A Two-Helix Minibinder Against a Head Decoration Protein

The target here is a head decoration protein from the Rhizobium/Agrobacterium group, or possibly one domain of it. Proteins of this kind stud the outer surface of phage heads.

Target sequence: MAIEFVQRPVDEGFLISESNGYQSRDTITLKSGRAYDAGSVLIAELHGDDEATGLYVLATKALVLASPEAGLVVLARFKDATAASQPAAAIVYGAEVKDTELVVGAATTVADVAAGLAINRIKIVQAL

The binder is a minibinder of 63 residues, and its two helices make all the contacts described below.

Starting design: NNEDSDSEDEELIEALKDLNSEIQRAEYQRKQNTDPEEIYFYDAELKELKTDAKIVMKLLKRR

Computed backbone of the complex, before any changes:
């Protein structure tokens, strides 16, 4: 296991609580082209005709504005999808997460994703 | 009270302004860099920013 002393966010470090690990987690597929840190806020990718691609991408303000009804999820562990799409465990329902441990896309703030996370009952808590 | 189209337009306009500002910053920083690894970093950031700007412009054009 290679998570020790990595200089990126610790796997599940964002997670304060979850309702039930069997209910709060699911496997999603990450779109290829980048590595994703633990705590990445993810949004389902849609085609130009609003058809789901089956892939998740890093949430940005632009994507949230394009799909305000989309429920957002949080990547549980680091996953490198640079070369190919990757299955990954995500927090998909019923959790409390630390605002300082969330990772969002460029030109995006944690406030921009709060409503989308709330759709899935994922509450952002300010860490001290 | 529900969000309406005018409030959404203001958010879209603001988001586009922020994206354009970030694009200008990233292009400036890329131009000043000679390290191939740093250039790759800025190219990845620019790709994301430009894609998002296209999304926002598309949403604004539907008005």
């Amino acid at each position: 296991m290679a998570i020790e002393f990595v200089q990126r966010p610790v796997d599940e470090g964002f997670l304060i609580s979850e309702s039930n690990g069997y209910q709060s987690r699911d496997t999603i597929t990450l779109k290829s082209g980048r590595a994703y840190d633990a705590g990445s806020v993810l949004i389902a990718e849609l085609h130009g005709d609003d058809e789901a691609t089956g892939l998740y991408v890093l949430a940005t303000k632009a994507l949230v504005l394009a799909s305000p009804e989309a429920g957002l999820v949080v990547l549980a562990r680091f996953k490198d999808a640079t070369a190919a799409s990757q299955p990954a465990a995500a927090i998909v329902y019923g959790a409390e997460v630390k605002d300082t441990e969330l990772v969002v896309g460029a030109a995006t703030t944690v406030a921009d994703v709060a409503a989308g996370l709330a759709i899935n009952r994922i509450k952002i808590v300010q860490a001290l | 009270n529900n969000e309406d189209s005018d409030s959404e337009d203001e958010e879209l306009i603001e988001a586009l302004k922020d994206l354009n500002s970030e694009i200008q910053r990233a292009e400036y920083q890329r131009k000043q860099n000679t390290d191939p690894e740093e250039i790759y970093f800025y190219d990845a950031e620019l790709k994301e920013l430009k894609t998002d700007a296209k999304i926002v412009m598309k949403l604004l054009k539907r008005r």

In the starting model, helix 1 laid E11 and L12 against the target's L65, A15 against K61, and L19 against A107. Helix 2 placed L49 on A106, I55 and V56 on A62, and L59 on L65 and A66. Its one clear polar contact was D52, which hydrogen-bonded to the target's T60 and also rested on T60 and A62. The surface being covered is thus mostly small and nonpolar, with a few polar or charged residues around it. Everything reported here, structures and outcomes alike, was computed and not measured, so the effects are plausible predictions that no experiment has checked. Each trial swapped one or more residues in the working design, which changed only when a variant ranked better.

Trial 1 was E22Q/E48M/K58H. In the working design E22 only grazed the target's A107, and K58 only grazed G48. E48, on helix 2, lay loosely near R34, L58, T60, G105 and A106. The variant ranked far worse, and the model could not place it on the target with confidence, so the working design stayed. One likely factor is that methionine gives up a negative charge close to the positive R34, though three swaps came together.

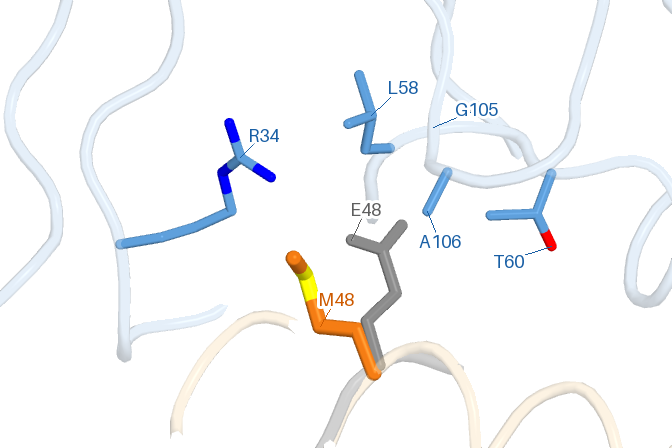
Close-up of E48M laid onto the earlier design's pose, with the old side chain in gray, the new one in orange and target residues R34, L58, T60, G105 and A106 in blue. Each close-up shows one of several predicted models, with close polar atoms joined by dashes; the discussion ignores those that don't recur across predictions.

Trial 2 was K31R/I55T. K31, on helix 1, had no steady contact with the target, while I55, on helix 2, sat against A62. This variant scored far below the working design, which was kept, and again no reliable placement emerged. Threonine is smaller and more polar than isoleucine, so it probably covers the nonpolar A62 less well.

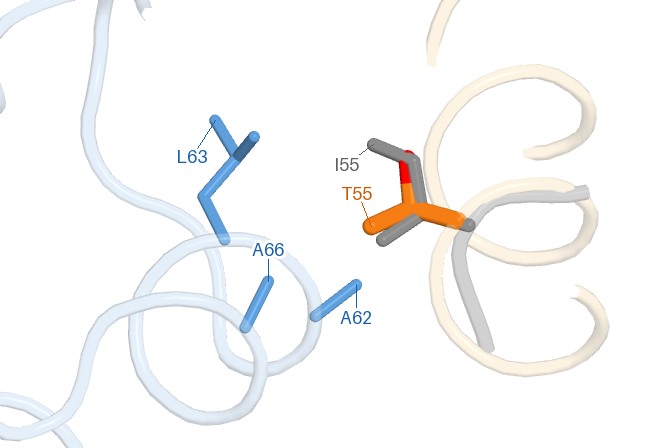
Close-up of I55T laid onto the earlier design's pose, near target residues A62, L63 and A66.

Trial 3 was L19V/E48A/D52Y. L19 rested on the target's A107, E48 hovered near R34 and its neighbors, and D52 held its hydrogen bond to T60 while also touching A62. Ranked against the working design, the triple swap came out far worse and was dropped, with its predicted pose uncertain. Tyrosine is much bulkier than aspartate and lacks its charge, which may have disturbed the spot by T60, but the three effects cannot be separated.

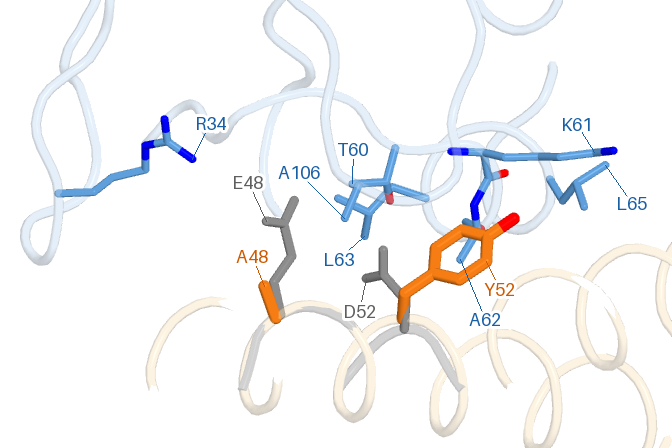
Close-up of D52Y and E48A laid onto the earlier design's pose, with target residues including R34, T60, A62 and A106.

Trial 4 was L49A/D52E. L49 lay against the target's A106, and D52 was bonded to T60. The pair ranked far worse, without a trustworthy pose, and the working design carried on. Alanine offers much less nonpolar surface than leucine, a plausible loss beside A106. Glutamate keeps aspartate's charge but is longer, so charge alone may not be enough at position 52.

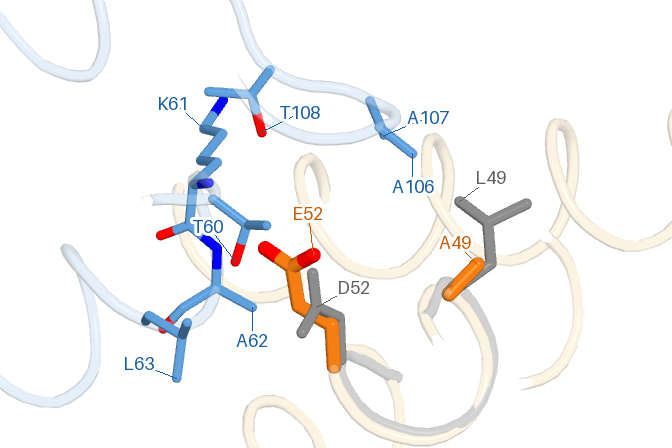
Close-up of D52E and L49A laid onto the earlier design's pose, with target residues including T60, A62, A106 and A107.

Trial 5 was E22F/D52V. E22 made only a slight contact with A107, and D52 still carried the hydrogen bond to T60. The result was a score far below that of the working design, which remained in place, and the model gave no dependable pose. Valine's side chain cannot form hydrogen bonds, which is a likely part of the cost, though the trial does not show what F22 did by itself.

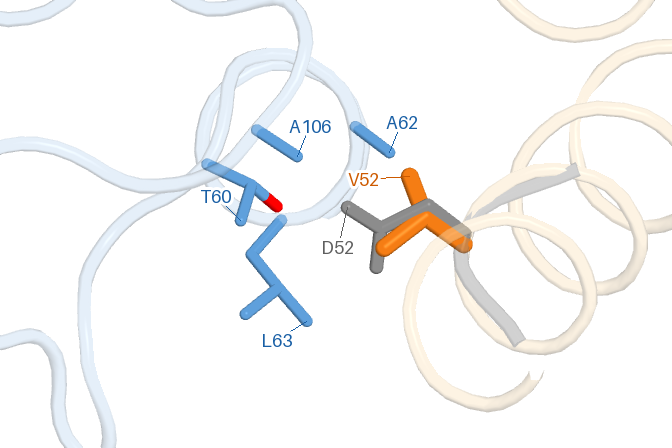
Close-up of D52V laid onto the earlier design's pose, near target residues T60, A62, L63 and A106.

Trial 6 was A15E/E48T. A15, on helix 1, sat on the target's K61, and E48 lay loosely near R34. Far worse was the ranking once more, with the binding position unresolved, and neither swap was kept. Threonine removes the negative charge near R34, which may have hurt. The contacts do not explain what E15 contributed, since a negative charge near K61 might have been expected to help.

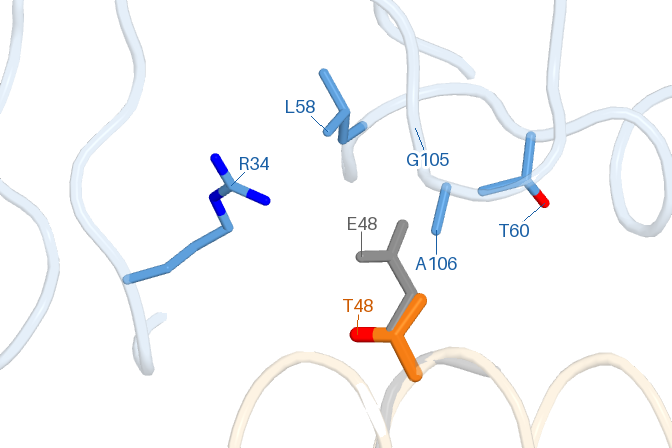
Close-up of E48T laid onto the earlier design's pose, near target residues R34, L58, T60, G105 and A106.

Trial 7 was E10R/E37G. Neither E10 on helix 1 nor E37 on helix 2 had a steady contact with the target. The variant scored level with the working design, which was retained. R10 and G37 also made no steady contact, so the swaps probably changed little because they lie outside the interface.

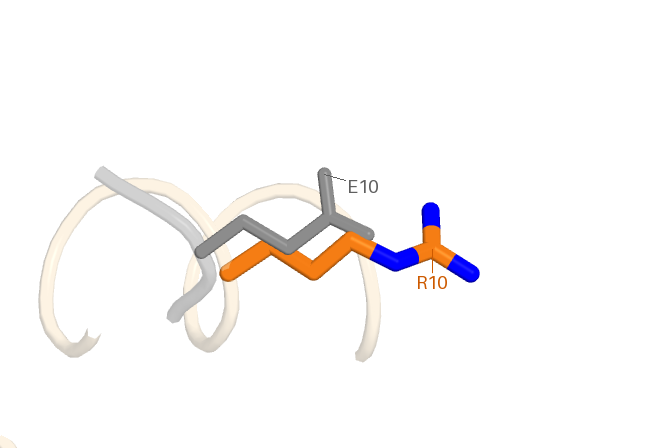
Close-up of E10R, with no target residue close enough to be drawn.

Trial 8 was E11Y/I55M/K58L. E11 rested on the target's L65 and I55 on A62, while K58 made only a passing contact with G48. The variant ranked far worse than the working design, which stood, and its pose could not be predicted with confidence. Methionine is nonpolar like isoleucine but differs in shape, so the fit over A62 may have suffered; the contacts do not say which swap mattered most.

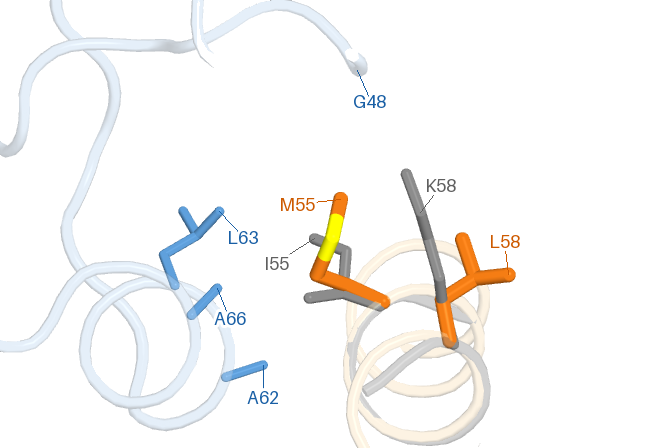
Close-up of I55M and K58L laid onto the earlier design's pose, near target residues G48, A62, L63 and A66.

Trial 9 was L19F/L49F/K58E. The two leucines lay against neighboring parts of the target, L19 on A107 and L49 on A106, and K58 grazed G48. Scoring put the variant far below the working design, so none of the three swaps went forward, and the modelled placement was unreliable. Phenylalanine is larger and more rigid than leucine, and may be too bulky for one or both of these sites.

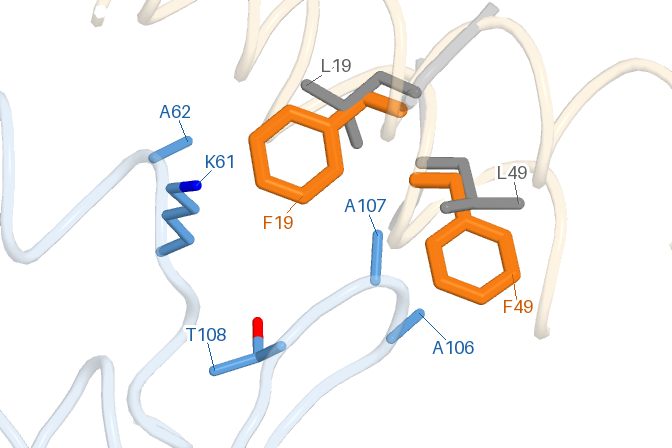
Close-up of L49F and L19F laid onto the earlier design's pose, with target residues including A62, A106 and A107.

Trial 10 was D9L/E11L/D18R. D9 and D18 had no steady contact with the target, whereas E11 sat on L65. The working design survived this trial too: the variant ranked far worse and lacked a confident pose. Two acidic residues became nonpolar and a third became positive, so the large shift in charge on helix 1 is a reasonable suspect, but no single swap can be blamed.

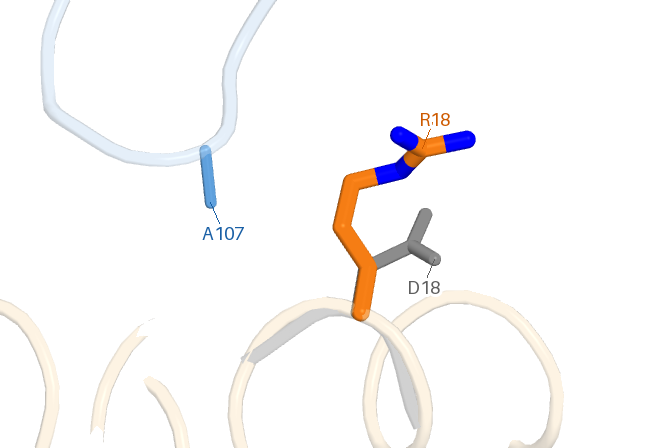
Close-up of D18R laid onto the earlier design's pose, near target residue A107.

Trial 11 was E48R/V56K. E48 was loosely placed near R34, and V56, also on helix 2, rested on the target's A62. Compared with the working design, the variant ranked far worse, and it was set aside with no settled pose. An arginine at 48 would put like charges near each other at R34, and lysine brings a charge to nonpolar A62; either could be unfavorable.

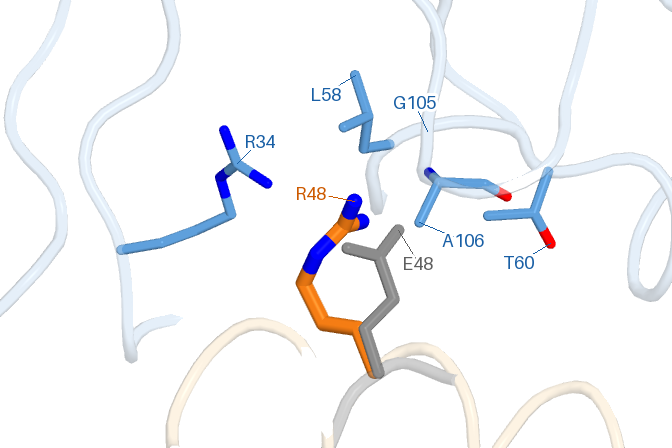
Close-up of E48R laid onto the earlier design's pose, near target residues R34, L58, T60, G105 and A106.

Trial 12 was A15L/Y40H. A15 touched the target's K61, and Y40, on helix 2, had no steady contact. This variant ranked better and became the working design. L15 now covered A62 as well as K61, and E11 formed a salt bridge with K61, while L12 lost its contact with L65. H40 still touched nothing steadily. The larger nonpolar side chain at 15 probably accounts for the wider contact there, though the gain was not tested without Y40H.

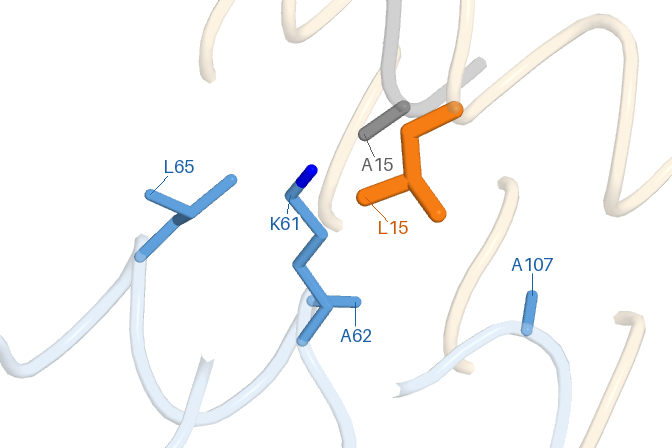
Close-up of A15L, near target residues K61, A62, L65 and A107.

Trial 13 was E11T/L59F. E11 now held its salt bridge to the target's K61, and L59, on helix 2, lay on L65 and A66. The swaps ranked far worse than the new working design, which was kept, and the pose was lost to uncertainty. Threonine has no charge with which to pair with K61, a likely cost, although L59F changed at the same time.

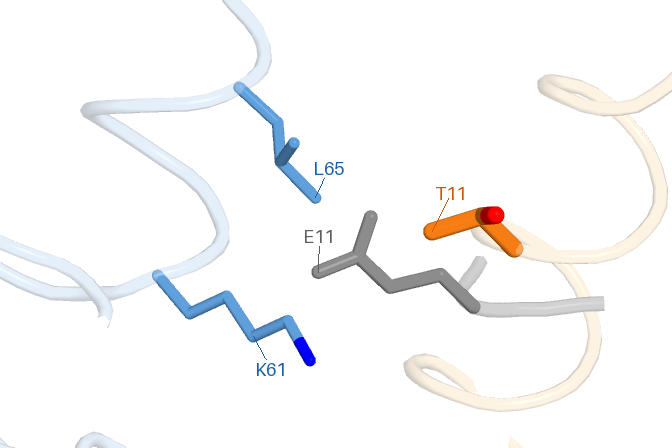
Close-up of E11T, near target residues K61 and L65.

Trial 14 was D18E/T51R. D18 by this point made a slight contact with A107, and T51, on helix 2, had none that was steady. The pair ranked far better and was carried forward as the working design. E18 settled against A107 and R51 against L63, while V56 lost its firm contact with A62. Both new side chains are longer than the old ones, which probably let them reach the target; their shares of the gain are unknown.

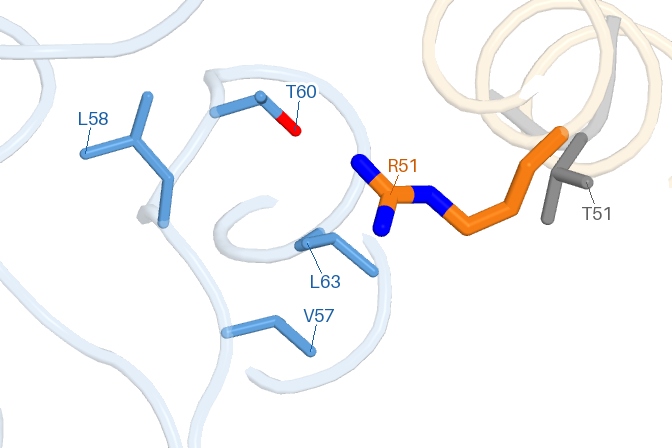
Close-up of T51R, near target residues V57, L58, T60 and L63.

Trial 15 was I39K/A44V/K61R, all on helix 2, the last being the binder's own K61. I39 and K61 had no steady contact, and A44 only grazed the target's G33. The variant came out about even with the working design, which stayed. V44 did gain contact with R34, while K39 and R61 remained free of the target. That added contact seems to have been worth little, perhaps because it lies at the edge.

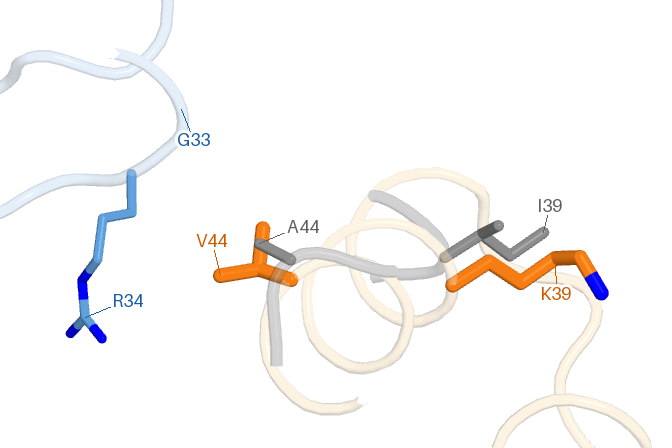
Close-up of A44V and I39K, near target residues G33 and R34.

Trial 16 was L15A/E18D/V56L. L15 covered the target's K61 and A62, E18 lay on A107, and V56 only grazed A62. The variant ranked far worse than the working design and was not kept. A15 held K61 alone, D18 fell back to a slight contact, and I55 lost L63, although L56 gained a firmer hold on A62. The shorter side chains at 15 and 18 probably gave up more than L56 added.

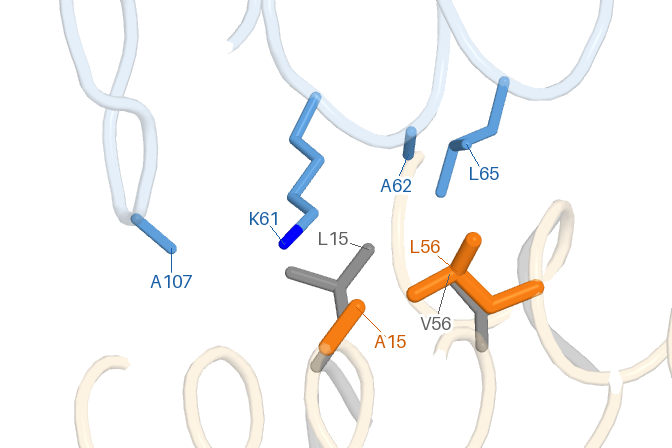
Close-up of L15A and V56L, near target residues K61, A62, L65 and A107.

Trial 17 was A44S/L49Y/R51I. A44 grazed the target's G33, L49 grazed A106, and R51 rested on L63. Against the working design the variant scored far lower, so it was dropped. Y49 sat more firmly on A106 and V56 regained A62, but S44 touched nothing steadily and I51 lost L63. Isoleucine is shorter than arginine, which may explain that loss; evidently, extra contacts elsewhere did not make up the difference.

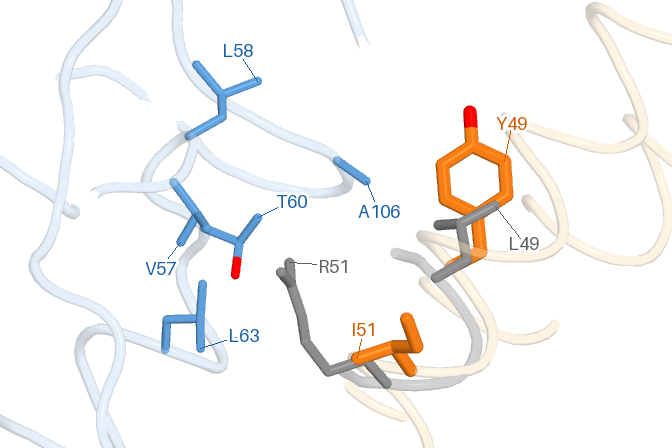
Close-up of R51I and L49Y, near target residues V57, L58, T60, L63 and A106.

Trial 18 was E22I/E45L/K58R. None of the three residues, E22 on helix 1 or E45 and K58 on helix 2, had a steady contact at this stage. The variant ranked better and replaced the working design. I22 now lay against the target's A107, while L45 and R58 made slight contacts with A106 and A66. A nonpolar side chain suits A107 better than a charged one, so I22 is a likely contributor, but the three were not tested apart.

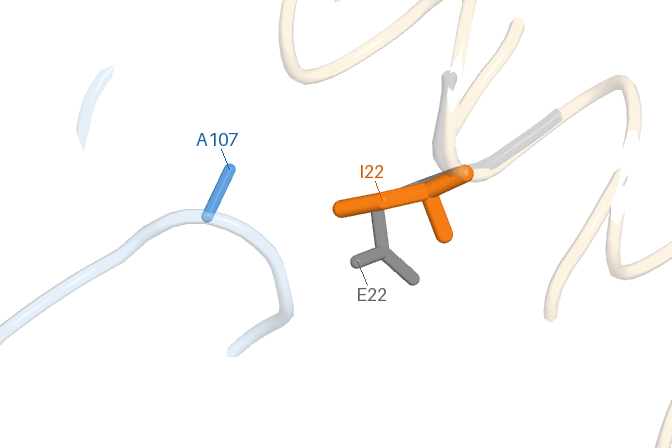
Close-up of E22I, near target residue A107.

That last variant is the overall best, ranked far better than the starting design, with a confidently predicted interface.

Final design: NNEDSDSEDEELIELLKELNSIIQRAEYQRKQNTDPEEIHFYDALLKELKRDAKIVMRLLKRR

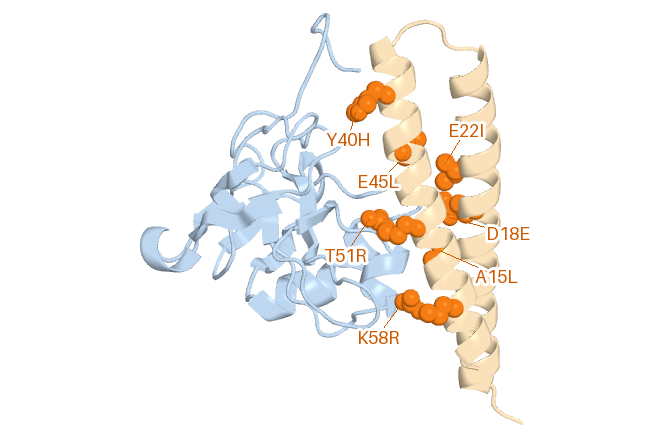
The whole final complex, with the target in pale blue, the binder in pale orange and the side chains that differ from the start as orange spheres.

What the predictions favor for this target is a helix 1 that covers K61, A62 and A107, and a helix 2 that runs over T60, A62, L63, L65 and A66. On helix 1, position 15 wants a leucine-sized nonpolar side chain, and position 11 a glutamate that can pair with K61. Positions 18, 19 and 22 gather around A107, where glutamate, leucine and isoleucine served in the final design. On helix 2, D52 appears to be an anchor through T60: tyrosine, glutamate and valine all came with far worse rankings. E48 forms a salt bridge with R34 in the final model, and every replacement tried there accompanied a large loss. R51 reaches L63, while I55 and L59 supply nonpolar cover over A62, L63, L65 and A66.

The predictions advise against removing the acidic groups at 11, 48 and 52, and against resizing the leucines at 19 and 49 or reshaping I55 and L59. These warnings keep some doubt, because each of those swaps was made alongside others. The same holds for the gains at 18 with 51, and at 22 with 45 and 58. Positions 10, 37, 39, 44 and 61 of the binder tolerated the swaps of trials 7 and 15 with little change, so they offer little leverage. Finally, a new contact is not a gain in itself: V44, L56 and Y49 each touched the target more firmly, yet none of their variants ranked better.